Mutations in a nanobody designed against a Lactobacillales HMA domain

The starting design is a 124-residue nanobody (VHH) that sits against an HMA domain-containing protein from Lactobacillales, engaging it through the CDR3 loop. Every structure and binding effect described here comes from computation, not experiment. Residues are numbered sequentially along each chain, without an antibody numbering scheme.

Target sequence, possibly one domain of the full protein: MQKILAEVKDMYCYHCEEDIVEALEKIDGVLLAGADFKHNRLVLAYDEKRFSKTQLSDIVTSVGFTVTRVLEKP

Starting design: QVQLVESGGGSVQAGGSLRLSCAASGSISSFSIMAWFRQAPGKGREGVAVIRGSTHYADAVKGRFTISQDNAKNTLYLQMNSLKPEDTAMYYCAASEFYVRKGYIYSEEAYDYWGQGTQVTVSS

Backbone model:
């Protein structure tokens, strides 16, 4: 299991947090998702056997958001 | 950046009460979720009580423990009543700035900020 923190754009309201997390958790290989609309951030715990770090942007795009950069873990 | 420091642990006889405090070095209003976890010797760390708008409790402590927070004092509390020897553990304060779904609020992976812990020992 790997965990990654990313900055995303177009997360304009607090309701977007629930929507993006629900959508991400339906994706096979995503184990836990968290969202923080105030800072446009997303955290994913994922199975690295199912997808790689470089596929993160595509996964986030598939649920309607764009990764602007990968951040250092807090 | 944000530091969490627990206090209020100690030794007490079964049936007694303790109140744990978790002081934050920054504003706790920025956290989406705060929680108390505990770890008994030789066991994994388990979630005990969570505040995420509403309060949530593990079955083993429901009705006996109460989680609360005071935003003005930047402090999270755990009121522990009717203590049992099975409650003996190191208790940890945890927090996250991220929204997570209810099914994950007892998972260590949902939390990024952790205190060093405070020991609670309950004797028979």
């Amino acid at each position: 299991m790997q965990k990654i923190l990313a900055e995303v754009k177009d997360m304009y309201c607090y309701h977007c947090e629930e929507d993006i997390v629900e959508a991400l958790e339906k994706i096979d290989g995503v184990l836990l998702a968290g969202a923080d609309f105030k800072h446009n951030r997303l955290v994913l715990a994922y199975d690295e056997k199912r997808f790689s770090k470089t596929q993160l942007s595509d996964i986030v795009t598939s649920v309607g958001f764009t990764v602007t950069r990968v951040l250092e873990k807090p | 950046q944000v530091q969490l420091v627990e206090s209020g642990g100690g030794s007490v006889q079964a049936g007694g009460s303790l109140r744990l405090s978790c002081a934050a070095s920054g504003s706790i209003s920025s956290f989406s979720i705060m929680a108390w976890f505990r770890q008994a010797p030789g066991k994994g760390r388990e979630g005990v009580a969570v505040i995420r708008g509403s309060t949530h409790y593990a079955d083993a402590v429901k009705g006996r423990f109460t989680i609360s927070q005071d935003n003005a004092k930047n402090t999270l509390y755990l009121q522990m009543n009717s203590l049992k020897p099975e409650d003996t553990a190191m208790y940890y304060c945890a927090a996250s700035e991220f929204y997570v779904r209810k099914g994950y609020i007892y998972s260590e992976e949902a939390y990024d900020y952790w205190g060093q812990g405070t020991q609670v020992t309950v004797s028979s």

Binder Phe98 lies on the target's strands, while Tyr99 and Arg101 rest against a helix, and Tyr104 spans target Glu25 and Leu32. Binder Glu109 touches the target's N-terminus, and Glu97 and Asp112 form salt bridges with target Arg41 and Lys3, respectively. Each trial mutates the best design so far, called the parent, and is compared with it.

Trial 1. With Phe98 to Tyr and Tyr99 to Met, predicted binding worsens. In the parent, Phe98 packs against target Leu5, Gly34, Ala35, Asp36, Arg41, Leu42 and Val43. Tyr99 lies on target Glu17, Glu18 and Val21, and its backbone hydrogen-bonds to that of Ala35. The mutant cannot be placed reliably. A hydroxyl on a largely nonpolar patch or the loss of a flat ring could each be responsible. The starting design remains the parent.

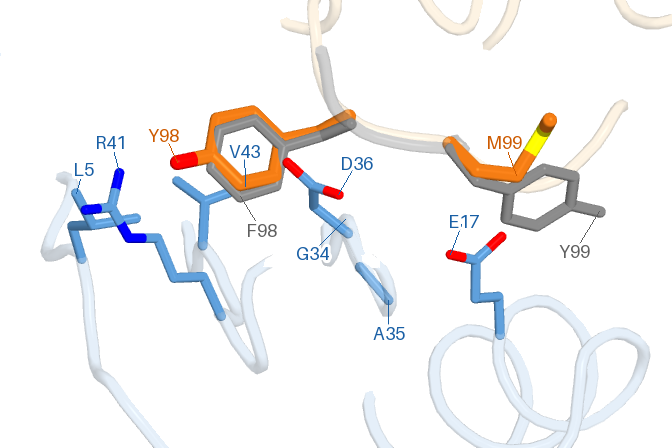
Phe98 to Tyr and Tyr99 to Met near target Leu5, Glu17, Ala35 and Val43, with old side chains in gray, new ones in orange and target residues in blue. Throughout, dashed lines are the polar contacts of just the one model drawn; the text counts only contacts that most of the models share.

Trial 2. Taken together, Tyr99 to Phe and Glu109 to Arg appear to disfavor predicted binding. The first removes a hydroxyl near the helix glutamates. The second reverses the charge of a residue that packs on target Met1 and hydrogen-bonds through its backbone to Lys3, whose positive charge might repel arginine. No dependable pose emerges to separate these effects, and neither mutation is kept.

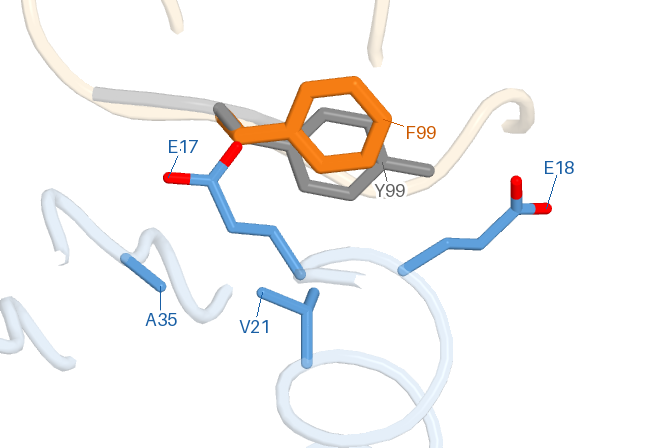
Tyr99 to Phe beside target Glu17, Glu18, Val21 and Ala35.

Trial 3. The complex bearing Ser107 to Arg is predicted to be tighter than the parent's. In CDR3, the serine only grazes target Leu32, and the arginine only grazes Leu31. These marginal contacts do not explain the gain, although added positive charge may suit the nearby acidic helix. Arg107 is carried forward.

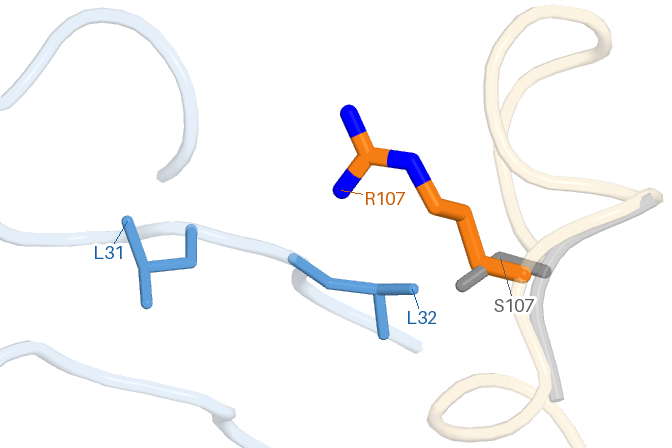
Ser107 to Arg beside target Leu31 and Leu32.

Trial 4. Computed binding with Phe98 to Trp and Asp112 to Glu worsens sharply. The parent's Phe98 covers the strand patch and its Asp112 pairs with target Lys3, but the mutant's position is uncertain. The larger indole may not fit the patch, or the longer acid may alter the pairing. Both mutations are dropped.

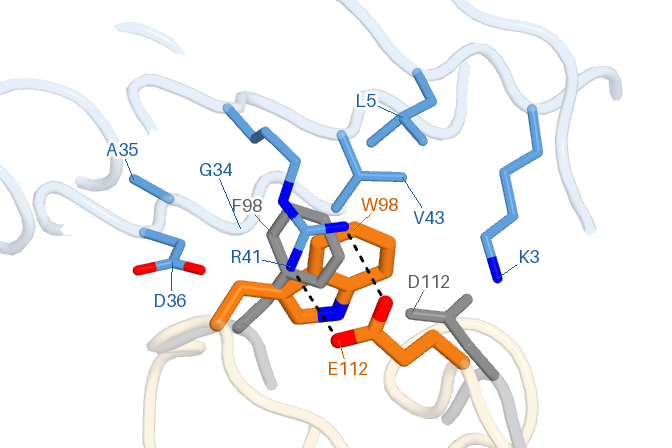
Phe98 to Trp and Asp112 to Glu among target Lys3, Leu5, Arg41 and Val43.

Trial 5. Taken on its own, Phe98 to Leu strongly disfavors binding in the prediction. The phenyl ring's broad contact, reaching from target Leu5 and Val43 to Asp36 and Arg41, gives way to no well-defined pose. Leucine is also hydrophobic, so the patch probably needs the ring's size and flat shape as well. Phe98 stays.

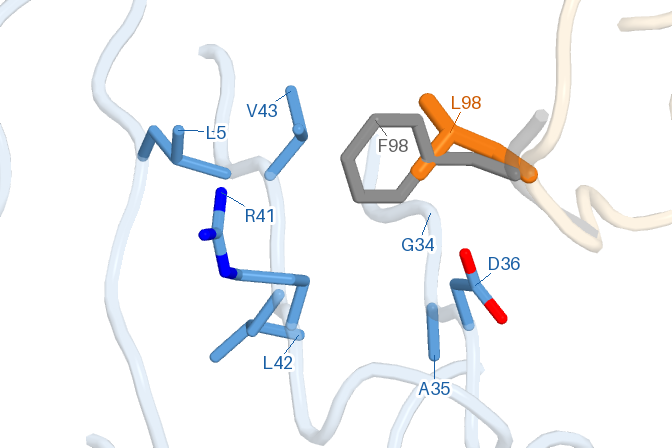
Phe98 to Leu over target Leu5, Gly34, Ala35 and Val43.

Trial 6. The complex bearing Glu109 to Pro is expected to be about as tight as the parent's. Proline retains both the packing on target Met1 and the backbone hydrogen bond to Lys3. Since proline has no amide hydrogen, that bond presumably uses its carbonyl, and the glutamate's charge seems dispensable. The parent is unchanged.

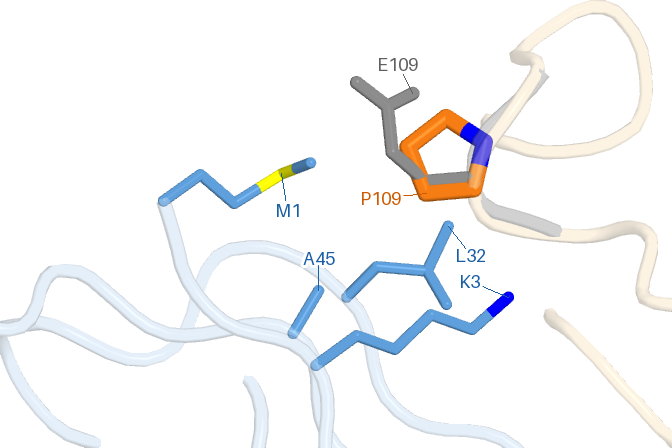
Glu109 to Pro near target Met1, Lys3, Leu32 and Ala45.

Trial 7. With Tyr99 to Met and Tyr111 to Ile, modelled binding falls steeply, and the mutant has no trustworthy placement. In the parent, Tyr111 merely brushes target Lys3, whereas Tyr99 packs along the helix. Replacing that ring with a flexible chain is the likelier cause, although Tyr111 could help shape CDR3. Both tyrosines are retained.

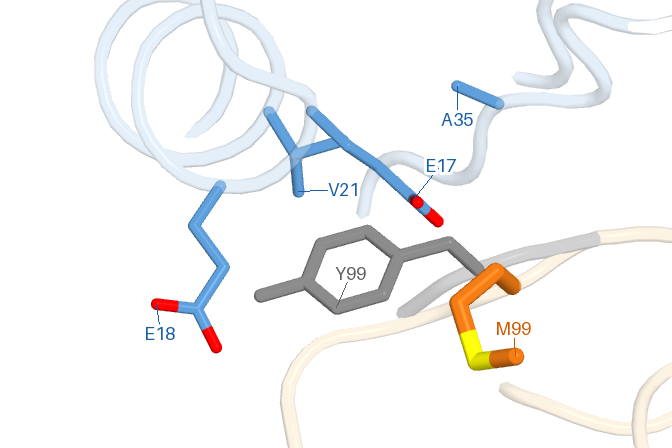
Tyr99 to Met beside target Glu17, Glu18, Val21 and Ala35.

Trial 8. Taken on its own, Glu97 to His appears neutral for predicted binding. The salt bridge with target Arg41 is replaced by packing on target His39, and binder Glu109 gains contact with target Ala45. The bridge may be worth little because it holds an acid near target Asp36, or the new packing may compensate. The mutation is not adopted.

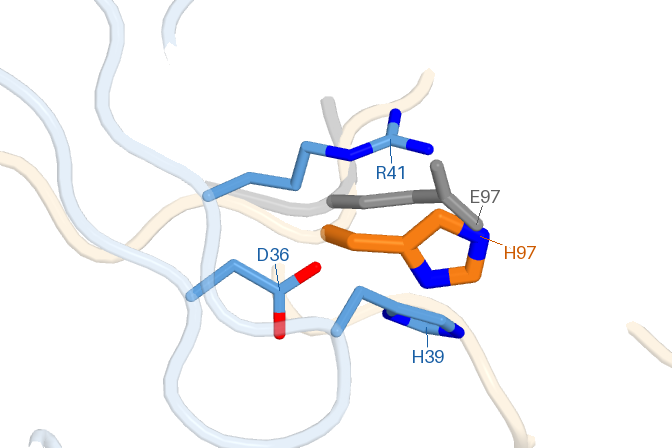
Glu97 to His near target Asp36, His39 and Arg41.

Trial 9. The complex bearing Tyr99 to Ser and Arg107 to Lys is predicted to be far looser than the parent's. Its geometry cannot be assigned with confidence. Lysine preserves the charge at a position that hardly touches target Leu31, while serine is too short to cover Glu17, Glu18 and Val21 as tyrosine does. That points, without proof, to position 99. Neither change is kept.

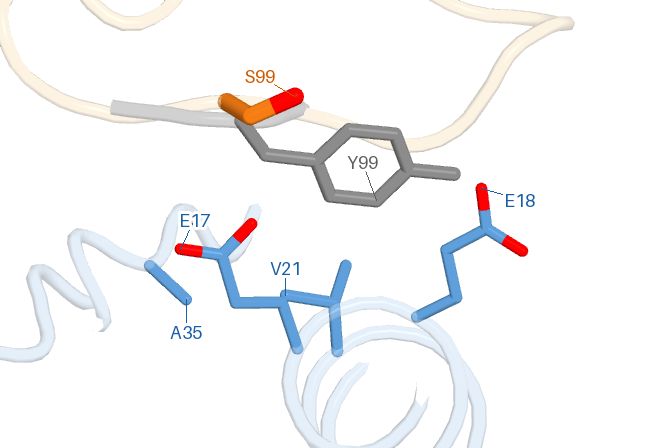
Tyr99 to Ser beside target Glu17, Glu18, Val21 and Ala35.

Trial 10. Expected binding with Arg101 to Lys and Arg107 to Ser worsens greatly. The parent's Arg101 packs on target Val21 and Glu25 and forms a salt bridge with Glu25; the mutant yields no credible pose. Returning to Ser107 undoes the favorable mutation of trial 3, and lysine may also be a poor substitute for the broad guanidinium group at 101. Both arginines stay.

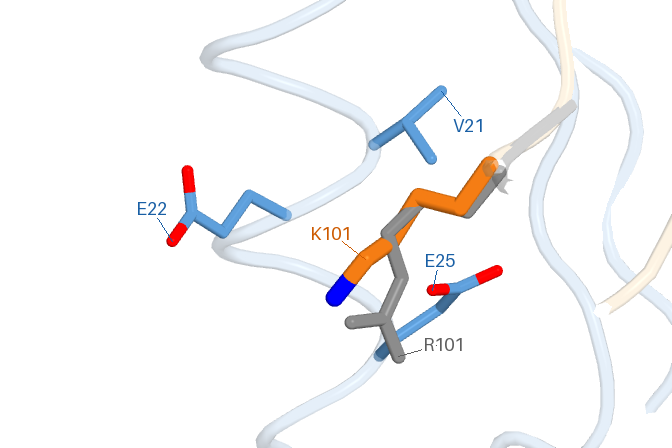
Arg101 to Lys beside target Val21, Glu22 and Glu25.

Trial 11. Together, Tyr99 to His and Tyr111 to Arg appear to disfavor predicted binding strongly, leaving the pose unresolved. Histidine offers the target's helix a smaller, more polar ring, and arginine brings positive charge to a position that skims target Lys3. Every substitution of Tyr99 so far accompanies a loss, though always alongside another mutation. The parent stands.

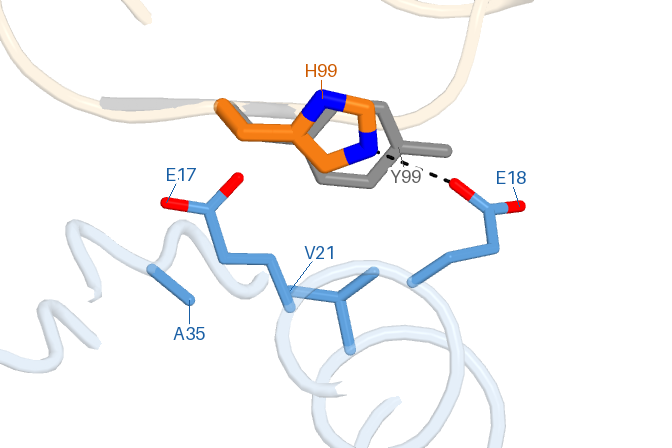
Tyr99 to His beside target Glu17, Glu18, Val21 and Ala35.

Trial 12. The complex bearing Ser32 to Arg and Ile33 to Leu is predicted to be much tighter than the parent's. Neither of these CDR1 positions previously holds a steady target contact. Arg32 now packs on target Tyr14 and forms a salt bridge with Glu17, while Leu33 stays out of contact. Binder Glu109 gains packing on target Ala45 and Tyr111 gains a backbone hydrogen bond to Lys3, although Arg101 stops packing on Glu25. Engaging the acidic helix through another loop plausibly explains the gain, but Leu33 may contribute indirectly. Both mutations are carried forward.

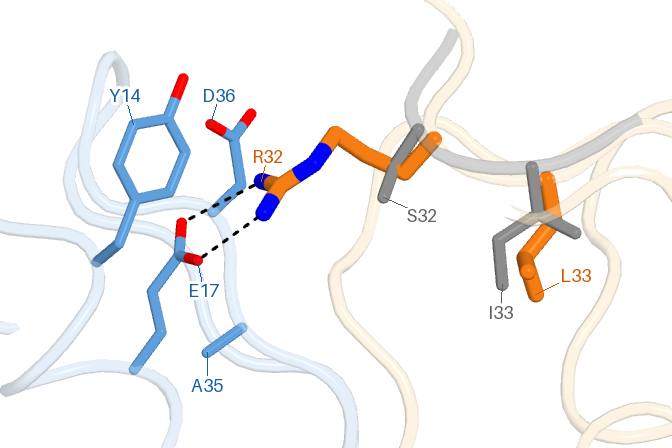
Ser32 to Arg and Ile33 to Leu near target Tyr14, Glu17, Ala35 and Asp36.

Trial 13. With Glu97 to His and Phe98 to Leu, computed binding worsens. His97 gives up the salt bridge to target Arg41 and only brushes Ala35 and Asp36. Leu98 keeps target Gly34, Ala35 and Val43 but loses Leu5, Asp36, Arg41 and Leu42. Binder Arg101 shifts its packing from target Glu22 to Glu25. Given trials 5 and 8, leucine's smaller footprint is the probable cause. The pair is discarded.

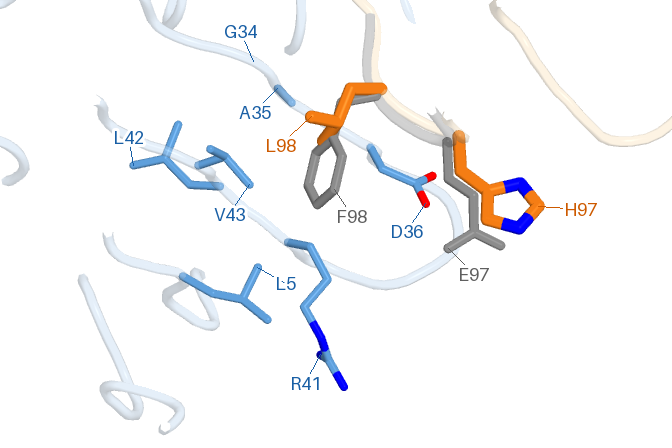
Phe98 to Leu and Glu97 to His near target Leu5, Ala35, Asp36, Arg41 and Val43.

Trial 14. In combination, Arg101 to Lys and Glu109 to Trp weigh heavily against predicted binding. Lys101 still packs on target Val21 but loses Glu22 and the salt bridge with Glu25. Trp109 keeps its contacts with target Met1 and Lys3 but loses Ala45. The broken bridge suggests that charge alone is insufficient at 101, consistent with trial 10, although the bulky tryptophan may share the cost. The parent is retained.

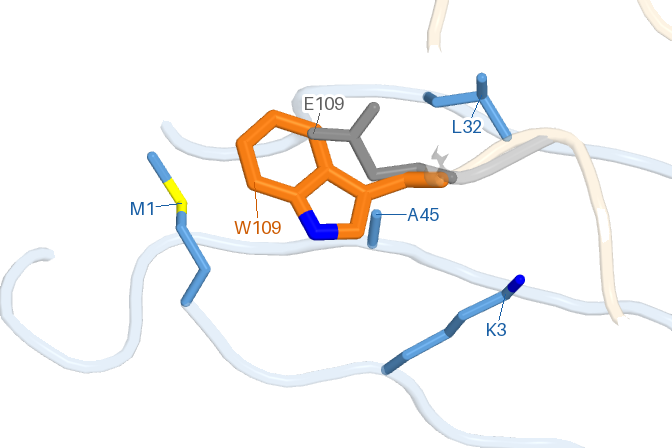
Glu109 to Trp near target Met1, Lys3, Leu32 and Ala45.

Trial 15. The complex bearing Glu97 to His alone is likely, by prediction, no different in strength from the parent's, which now includes the CDR1 mutations. Histidine again trades the salt bridge with target Arg41 for packing on His39. Binder Asp112 loses its bridge to target Lys3, and Arg101 moves its packing from Glu22 to Glu25. Neither lost bridge therefore seems essential. The mutation is not taken up.

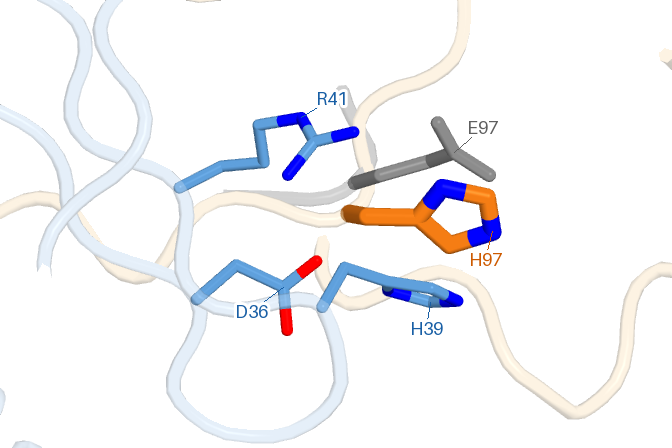
Glu97 to His near target Asp36, His39 and Arg41.

Trial 16. Predicted binding with Glu97 to His and Asp112 to Glu improves. His97 only lightly touches target Ala35, Asp36 and Arg41, while Glu112 pairs with Arg41 in place of Asp112's partner, Lys3. Arg101 shifts as in trial 15. Because His97 alone is neutral on this parent, the gain appears to depend on Glu112, at least with His97 present. The longer acid probably takes over the Arg41 bridge without crowding target Asp36 as Glu97 can. Both mutations are carried forward.

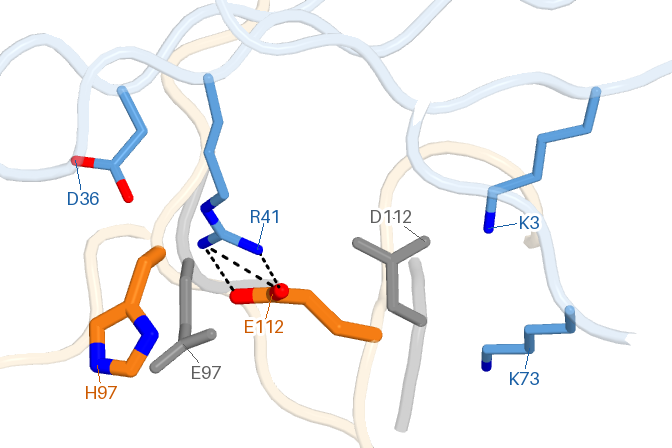
Glu97 to His and Asp112 to Glu near target Lys3, Asp36, Arg41 and Lys73.

Trial 17. Taken together, Arg32 to Trp and Glu112 to Thr appear to disfavor modelled binding by a wide margin. Trp32 loses the packing on target Tyr14 and the salt bridge with Glu17, which it now scarcely touches. Thr112 loses the Arg41 bridge and makes no lasting contact, while binder His97 settles on target His39. Removing both charge pairs probably explains the loss, though their shares are unknown. Neither mutation is kept.

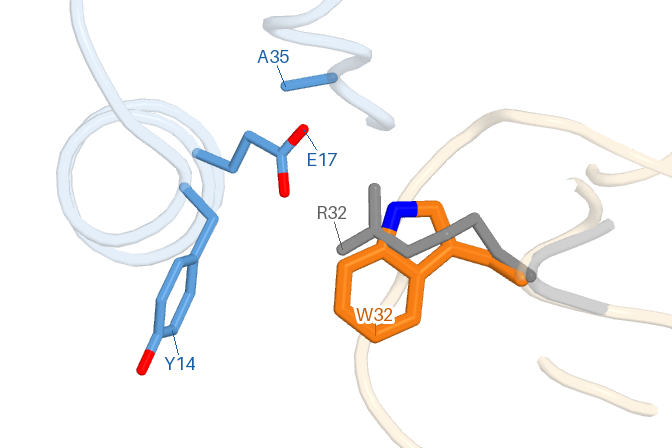
Arg32 to Trp near target Tyr14, Glu17 and Ala35.

The best design overall is that of trial 16, carrying Ser32 to Arg, Ile33 to Leu, Glu97 to His, Ser107 to Arg and Asp112 to Glu. It is predicted to bind far better than the starting design, and its interface is modelled with confidence.

Final design: QVQLVESGGGSVQAGGSLRLSCAASGSISSFRLMAWFRQAPGKGREGVAVIRGSTHYADAVKGRFTISQDNAKNTLYLQMNSLKPEDTAMYYCAASHFYVRKGYIYREEAYEYWGQGTQVTVSS

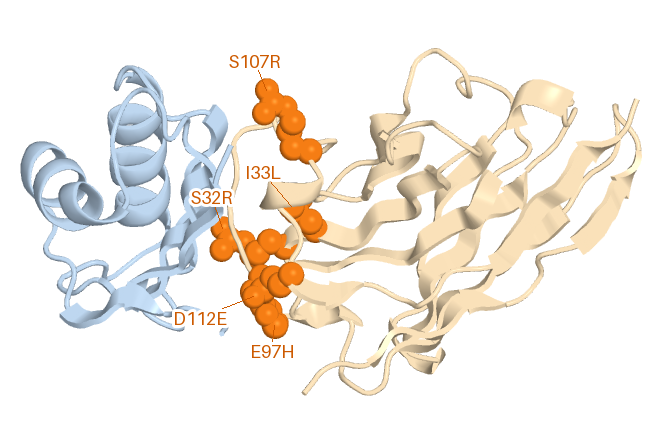
The whole final complex, with the target in pale blue, the binder in pale orange and side chains that differ from the start as orange spheres.

For this target, the predictions favor an aromatic core flanked by complementary charges. Binder position 98 is best served by phenylalanine on the strand patch around target Leu5, Gly34 and Val43. Position 99 appears to need tyrosine against the helix, with its backbone bonded to target Ala35, although the evidence comes only from paired mutations. Arginines at 32 and 101 meet target Glu17 and Glu25, and glutamate at 112, alongside histidine at 97, meets Arg41.

At the edge, arginine is favored over serine at 107 and joins Tyr104, which is never varied, on target Leu32 in the final model. Positions 109 and 111 hold target Lys3 through their backbones, and 109 tolerates proline. The predictions argue against leucine at 98 and, less directly, against larger rings there, any of the tested replacements for Tyr99, lysine at 101, and removing the charges at 32 and 112 together.